Scientist: The target is a PH domain-containing protein from the Bacteroidota/Chlorobiota group, possibly a single domain of it: MADESEQEYQAWQEDIQYLVDVLKESFESTDASYYQDDLNNILYVELEGLDDYSDEEITEIAKPILEELDLDFEDIFLLPKNV

The starting design is a minibinder of 94 residues: SSLKDIRAFRKLVRKLKKGKGEEKALREFIEVLRNSKEPEARKAAKIAAKAIKVYVGFFKHVASYVEEGMSDEQVDRYLEMAMQAVRSHIMLKQ

How does it sit on the target?

Colleague: The structures and binding outcomes here are all computed, with nothing measured. The binder mainly uses its fourth and fifth helices. The fourth lies across the target's strands, meeting Tyr35, Tyr44, Glu46, Phe77 and Leu79. The fifth runs along the target helix spanning Asp55 to Leu66, and also reaches the target's stretch from Asp75 to Val83.

Scientist: What does the opening round, H89F, do?

Colleague: Predicted binding is far weaker than for the start. His89, in the binder's fifth helix, hydrogen-bonds to target Asp75 and rests against both it and Phe77. Phenylalanine keeps a ring but cannot make that bond, a plausible cause, though the variant cannot be placed reliably on the target.

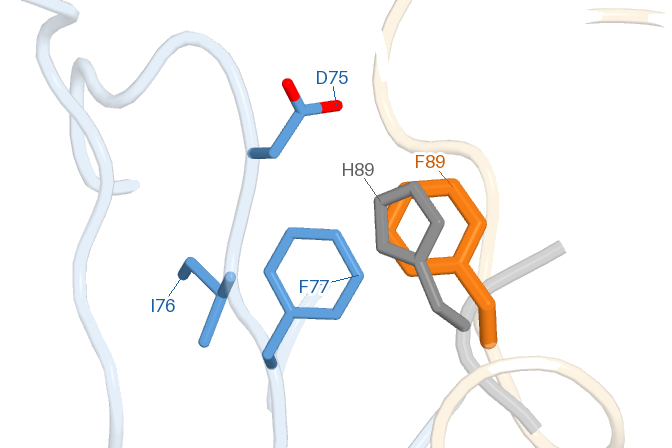
H89F beside target Asp75, Ile76 and Phe77, with the old side chain gray, the new one orange and target residues blue. These views use one predicted model apiece and draw its polar contacts as dashes; the text follows the consensus of the predictions, so the two can differ.

Scientist: And L3K, in the first helix?

Colleague: It is predicted to be neutral. Neither leucine nor lysine makes a lasting contact with the target, so the start remains the current lead.

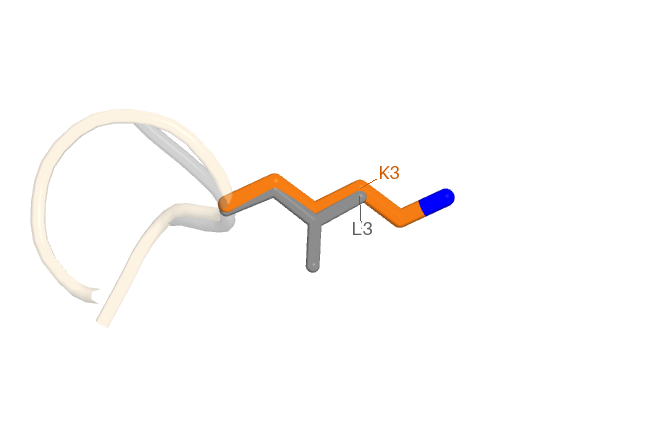
L3K, with no target residue near enough to draw.

Scientist: How does H61R fare in the fourth helix?

Colleague: Computed binding goes down. The histidine lies against target Tyr35 and Tyr44 and hydrogen-bonds to Glu46. Arginine keeps both tyrosine contacts and forms a salt bridge with Glu46. Perhaps a compact ring suits this aromatic patch better than a long, flexible chain, despite the favorable charge.

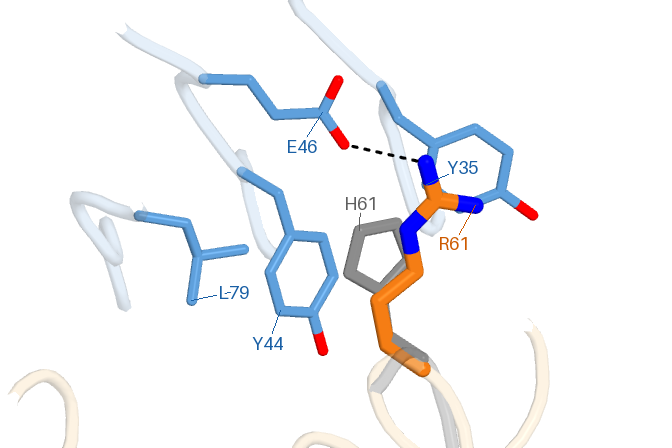
H61R with target Tyr35, Tyr44, Glu46 and Leu79.

Scientist: What about Y78F, in the fifth helix?

Colleague: That substitution is expected to hurt. Either ring leans on target Val83, so the contacts do not explain why removing the hydroxyl matters.

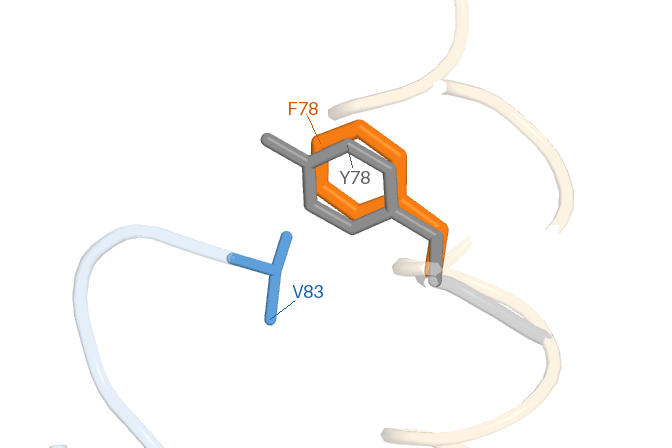
Y78F next to target Val83.

Scientist: And Q84R, further along that helix?

Colleague: It is predicted to be deleterious. Glutamine sits against target Ile58, whereas arginine bonds to the backbone of target Tyr53 and pairs with Asp55. Meanwhile, binder Arg87 stops packing against Asp55. The arginines may compete for that acid, with the new bonds failing to repay the lost packing.

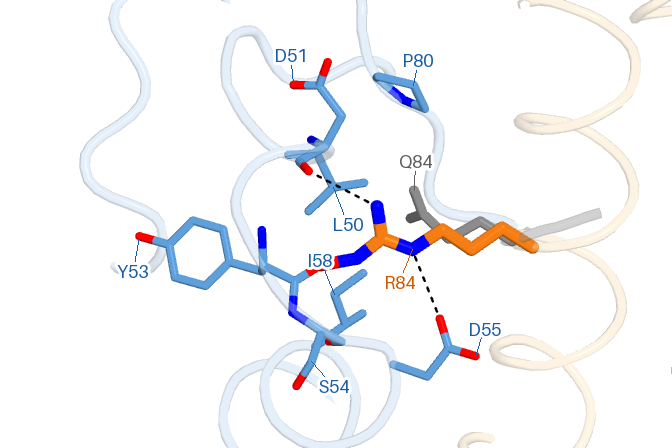
Q84R among target residues including Tyr53, Asp55 and Ile58.

Scientist: What happens with L92S, near the end of the same helix?

Colleague: Computed binding goes down sharply. Leucine nestles among target Thr59, Ala62, Lys63, Leu66 and Leu78. The small, polar serine instead bonds to the backbone of target Glu74. Binder Met91 and Lys93 lose their partners, while binder Ile90 and Lys43 find new ones. The leucine seems to be a hydrophobic anchor that holds this end in position.

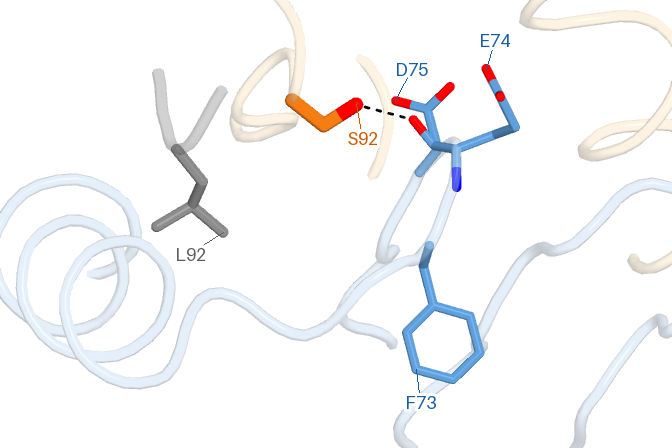
L92S in overlaid binders, with target Phe73, Glu74 and Asp75.

Scientist: How about G57P, in the fourth helix?

Colleague: Predicted binding is far stronger, and this variant becomes the current lead. Glycine offers only a backbone hydrogen bond to target Tyr44. Proline keeps it and adds packing against target Asn40 and Ile42, although binder Phe58 loses touch with Tyr44. The ring probably covers surface that glycine leaves bare, and it may also stiffen the backbone in a suitable shape.

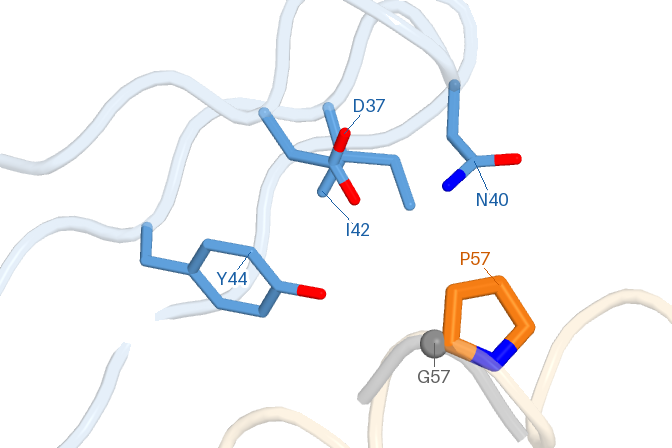
G57P with target Asp37, Asn40, Ile42 and Tyr44.

Scientist: With G57P carried forward, what does nearby Y55L do?

Colleague: It is predicted to be very damaging. Both side chains touch target Phe77, but other contacts shift. Binder Met91 lets go of target Thr59 and Lys63, and binder Leu92 of Thr59. Binder Lys43 gains salt bridges, and binder Phe58 returns to target Tyr44. A flat ring against Phe77 may seat the binder in a way leucine cannot.

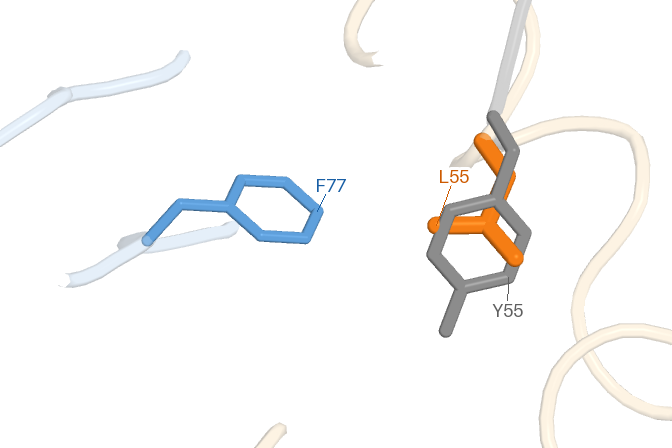
Y55L beside target Phe77.

Scientist: And R77T, in the fifth helix?

Colleague: Predicted binding is much weaker than for the current lead. Arginine lies against target Val83, while threonine meets Asn82 instead. Binder Phe58 regains target Tyr44, but binder Met91 loses its backbone bond to target Lys63. Threonine's shorter reach and poorer fit in helices could both contribute.

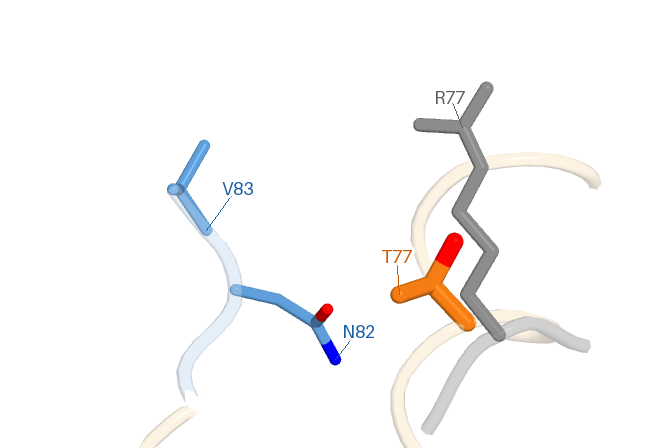
R77T with target Asn82 and Val83.

Scientist: What comes of reversing a charge in that helix with R87E?

Colleague: It is expected to hurt. Arginine rests on target Asp55 and forms a salt bridge with it, whereas glutamate puts a negative charge beside that acid. Repulsion is the likely cost, and binder Met91 also loses its bond to target Lys63. A new bond from binder Gln84 to target Tyr53 apparently cannot compensate, even with binder Glu40 no longer close to Asp55.

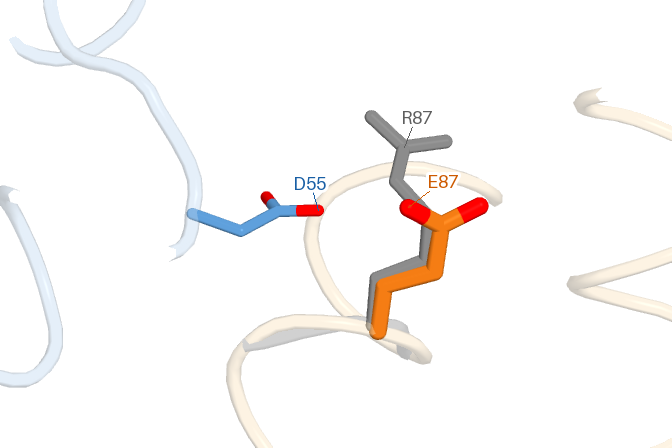
R87E next to target Asp55.

Scientist: What about Q94I, at the binder's tip?

Colleague: Computed binding goes down. In the current lead, glutamine only grazes target Lys63, and isoleucine finds no stable partner. Binder His89 and Met91 lose contacts, while binder Lys43, Gln84 and Ser88 gain some. A hydrophobic side chain at this loose end may disturb how the neighboring helix sits.

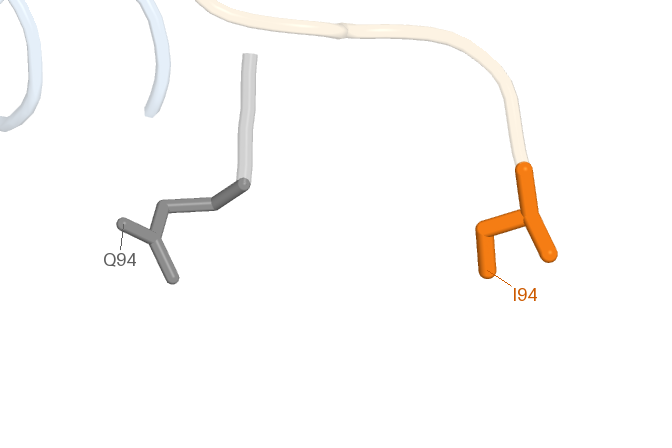
Q94I in overlaid binders, with no target residue near enough to draw.

Scientist: How does Y78F behave now that the binder carries Pro57?

Colleague: Again it is predicted to be deleterious. This time phenylalanine loses the tyrosine's contact with target Val83, while binder Phe58 regains target Tyr44. The earlier round keeps the Val83 contact and still suffers, so that loss cannot be the whole explanation.

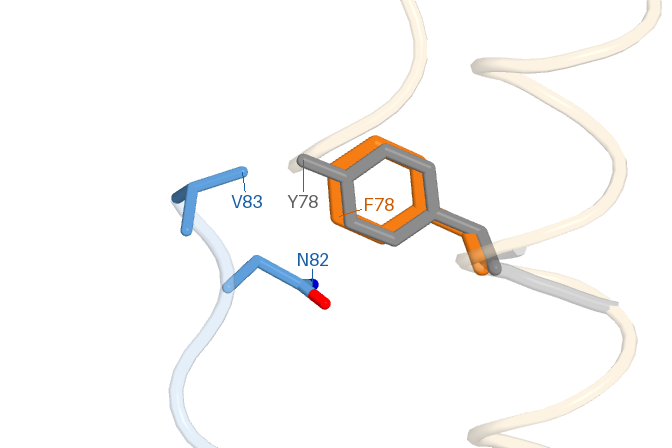
Y78F with target Asn82 and Val83.

Scientist: And Q94E, back at the tip?

Colleague: It is predicted to be tolerated, with no clear change, and the current lead keeps glutamine. Glutamate likewise just brushes target Lys63, forming no salt bridge. Taken with isoleucine, this suggests that polarity matters more here than charge.

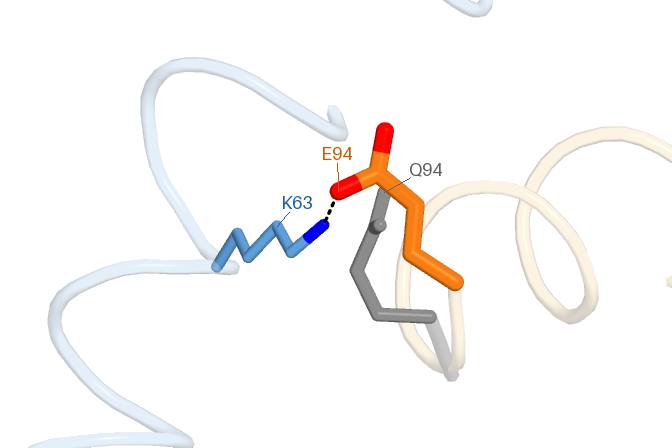
Q94E beside target Lys63.

Scientist: What does S88F do in the fifth helix?

Colleague: Predicted binding is far weaker. Serine hardly reaches target Ile58, while phenylalanine presses against Ile58 and Leu78. However, binder Arg87 loses its packing against target Asp55, and binder Leu92 against target Thr59. The ring may be too bulky, wedging its neighbors away.

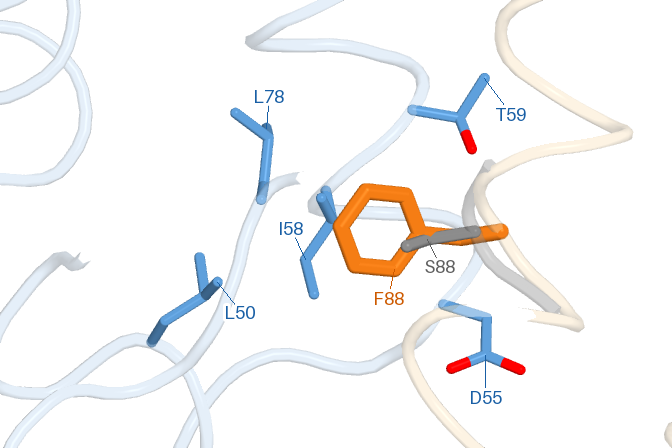
S88F with target Leu50, Asp55, Ile58, Thr59 and Leu78.

Scientist: And Y65F, in the fourth helix?

Colleague: Computed binding is essentially unchanged, and the substitution is not kept. Removing the hydroxyl ends a hydrogen bond to target Glu46 and leaves only a glancing contact. That bond seems to be worth little, perhaps because water can replace it.

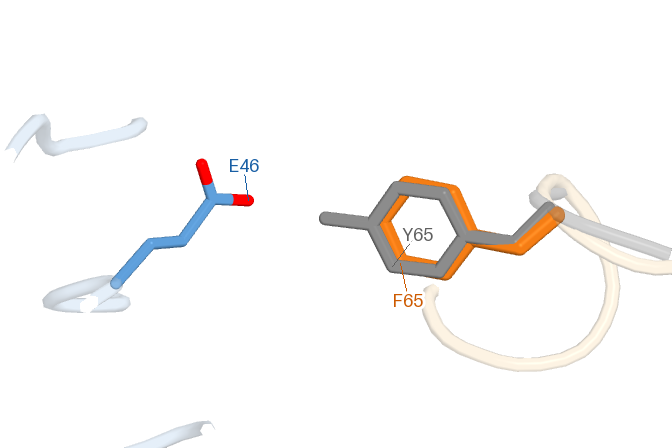
Y65F next to target Glu46.

Scientist: How does F58R fare in the same helix?

Colleague: It is expected to hurt badly. In the current lead, phenylalanine lies on target Phe77 and Leu79. No dependable arrangement emerges for the arginine variant, so its contacts are unknown, but a charge would presumably be costly on that hydrophobic patch.

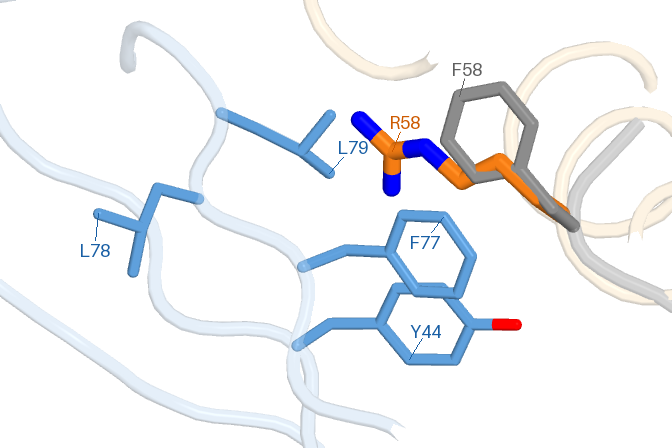
F58R in overlay, with target Tyr44, Phe77, Leu78 and Leu79.

Scientist: And F58W at that position?

Colleague: This too is predicted to be severely damaging, and the variant's placement is uncertain. Being aromatic is apparently not enough. The patch formed by target Phe77 and Leu79 may need the size and shape of phenylalanine as well as its nonpolar character.

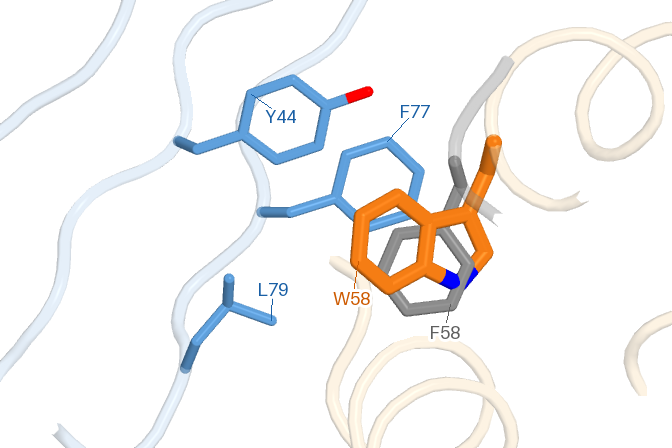
F58W with target Tyr44, Phe77 and Leu79.

Scientist: What about K93R, at the end of the fifth helix?

Colleague: Predicted binding is weaker. Both residues form a salt bridge with target Asp75, so the contacts leave the preference for lysine unexplained.

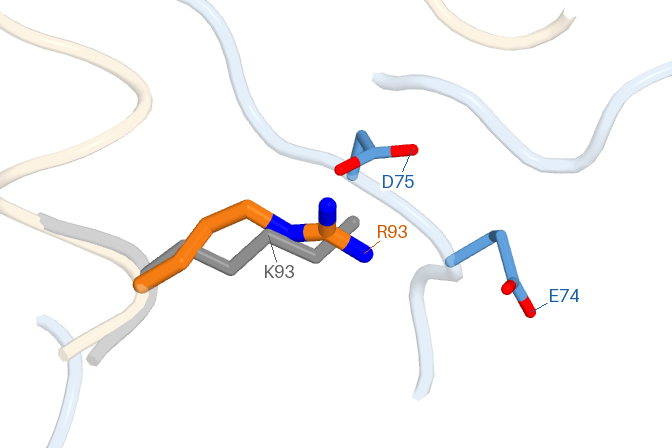
K93R beside target Glu74 and Asp75.

Scientist: What does S88V do?

Colleague: It is predicted to be beneficial, and it joins G57P in the current lead. Where serine only skims target Ile58, valine fits against Ile58 and Asp55. Binder Gln84 also gains hydrogen bonds to target Asp55 and the backbone of Tyr53. Given the phenylalanine result, this space seems to suit a small hydrophobic side chain.

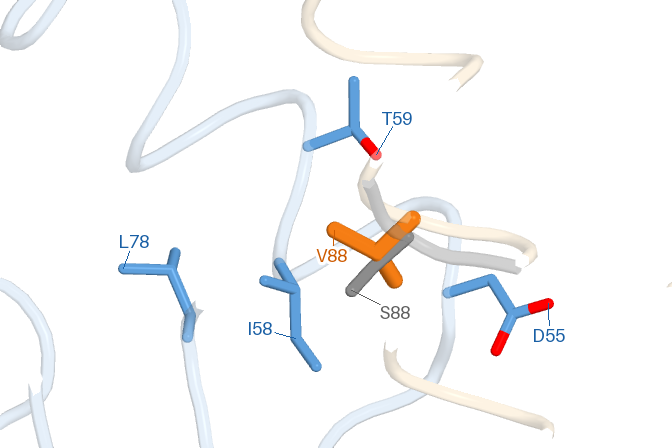
S88V with target Asp55, Ile58, Thr59 and Leu78.

Scientist: Which design ranks highest overall?

Colleague: G57P+S88V, with a confidently modelled interface and far stronger predicted binding than the start. Its sequence is: SSLKDIRAFRKLVRKLKKGKGEEKALREFIEVLRNSKEPEARKAAKIAAKAIKVYVPFFKHVASYVEEGMSDEQVDRYLEMAMQAVRVHIMLKQ

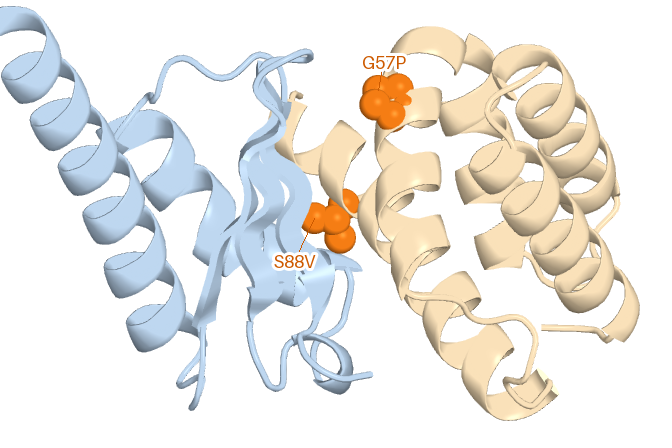
The whole complex, with the target pale blue, the binder pale orange and the G57P+S88V side chains as orange spheres.

Scientist: So what does this target want from a binder?

Colleague: The predictions favor closely fitted packing. On the binder's fourth helix, that means proline at 57 against target Asn40 and Ile42, tyrosine at 55 and phenylalanine at 58 around target Phe77, and histidine at 61 by target Tyr35 and Tyr44. On the fifth, they favor valine at 88 against target Ile58 and leucine at 92 against the target's helix, with arginine at 77 and tyrosine at 78 by target Val83.

Around that packing, they favor particular polar partners for the target's acids: binder Gln84 and Arg87 for Asp55, and binder His89 and Lys93 for Asp75. The binder has some latitude, accepting lysine at 3, phenylalanine at 65 and glutamate at 94.

They argue against charge or extra bulk at binder position 58, a large ring at 88, an acid at 87, a small polar residue at 92 and a hydrophobic tip. They also caution against trusting a salt bridge alone, since arginine forms one at 61, 84 or 93 and still lowers computed binding.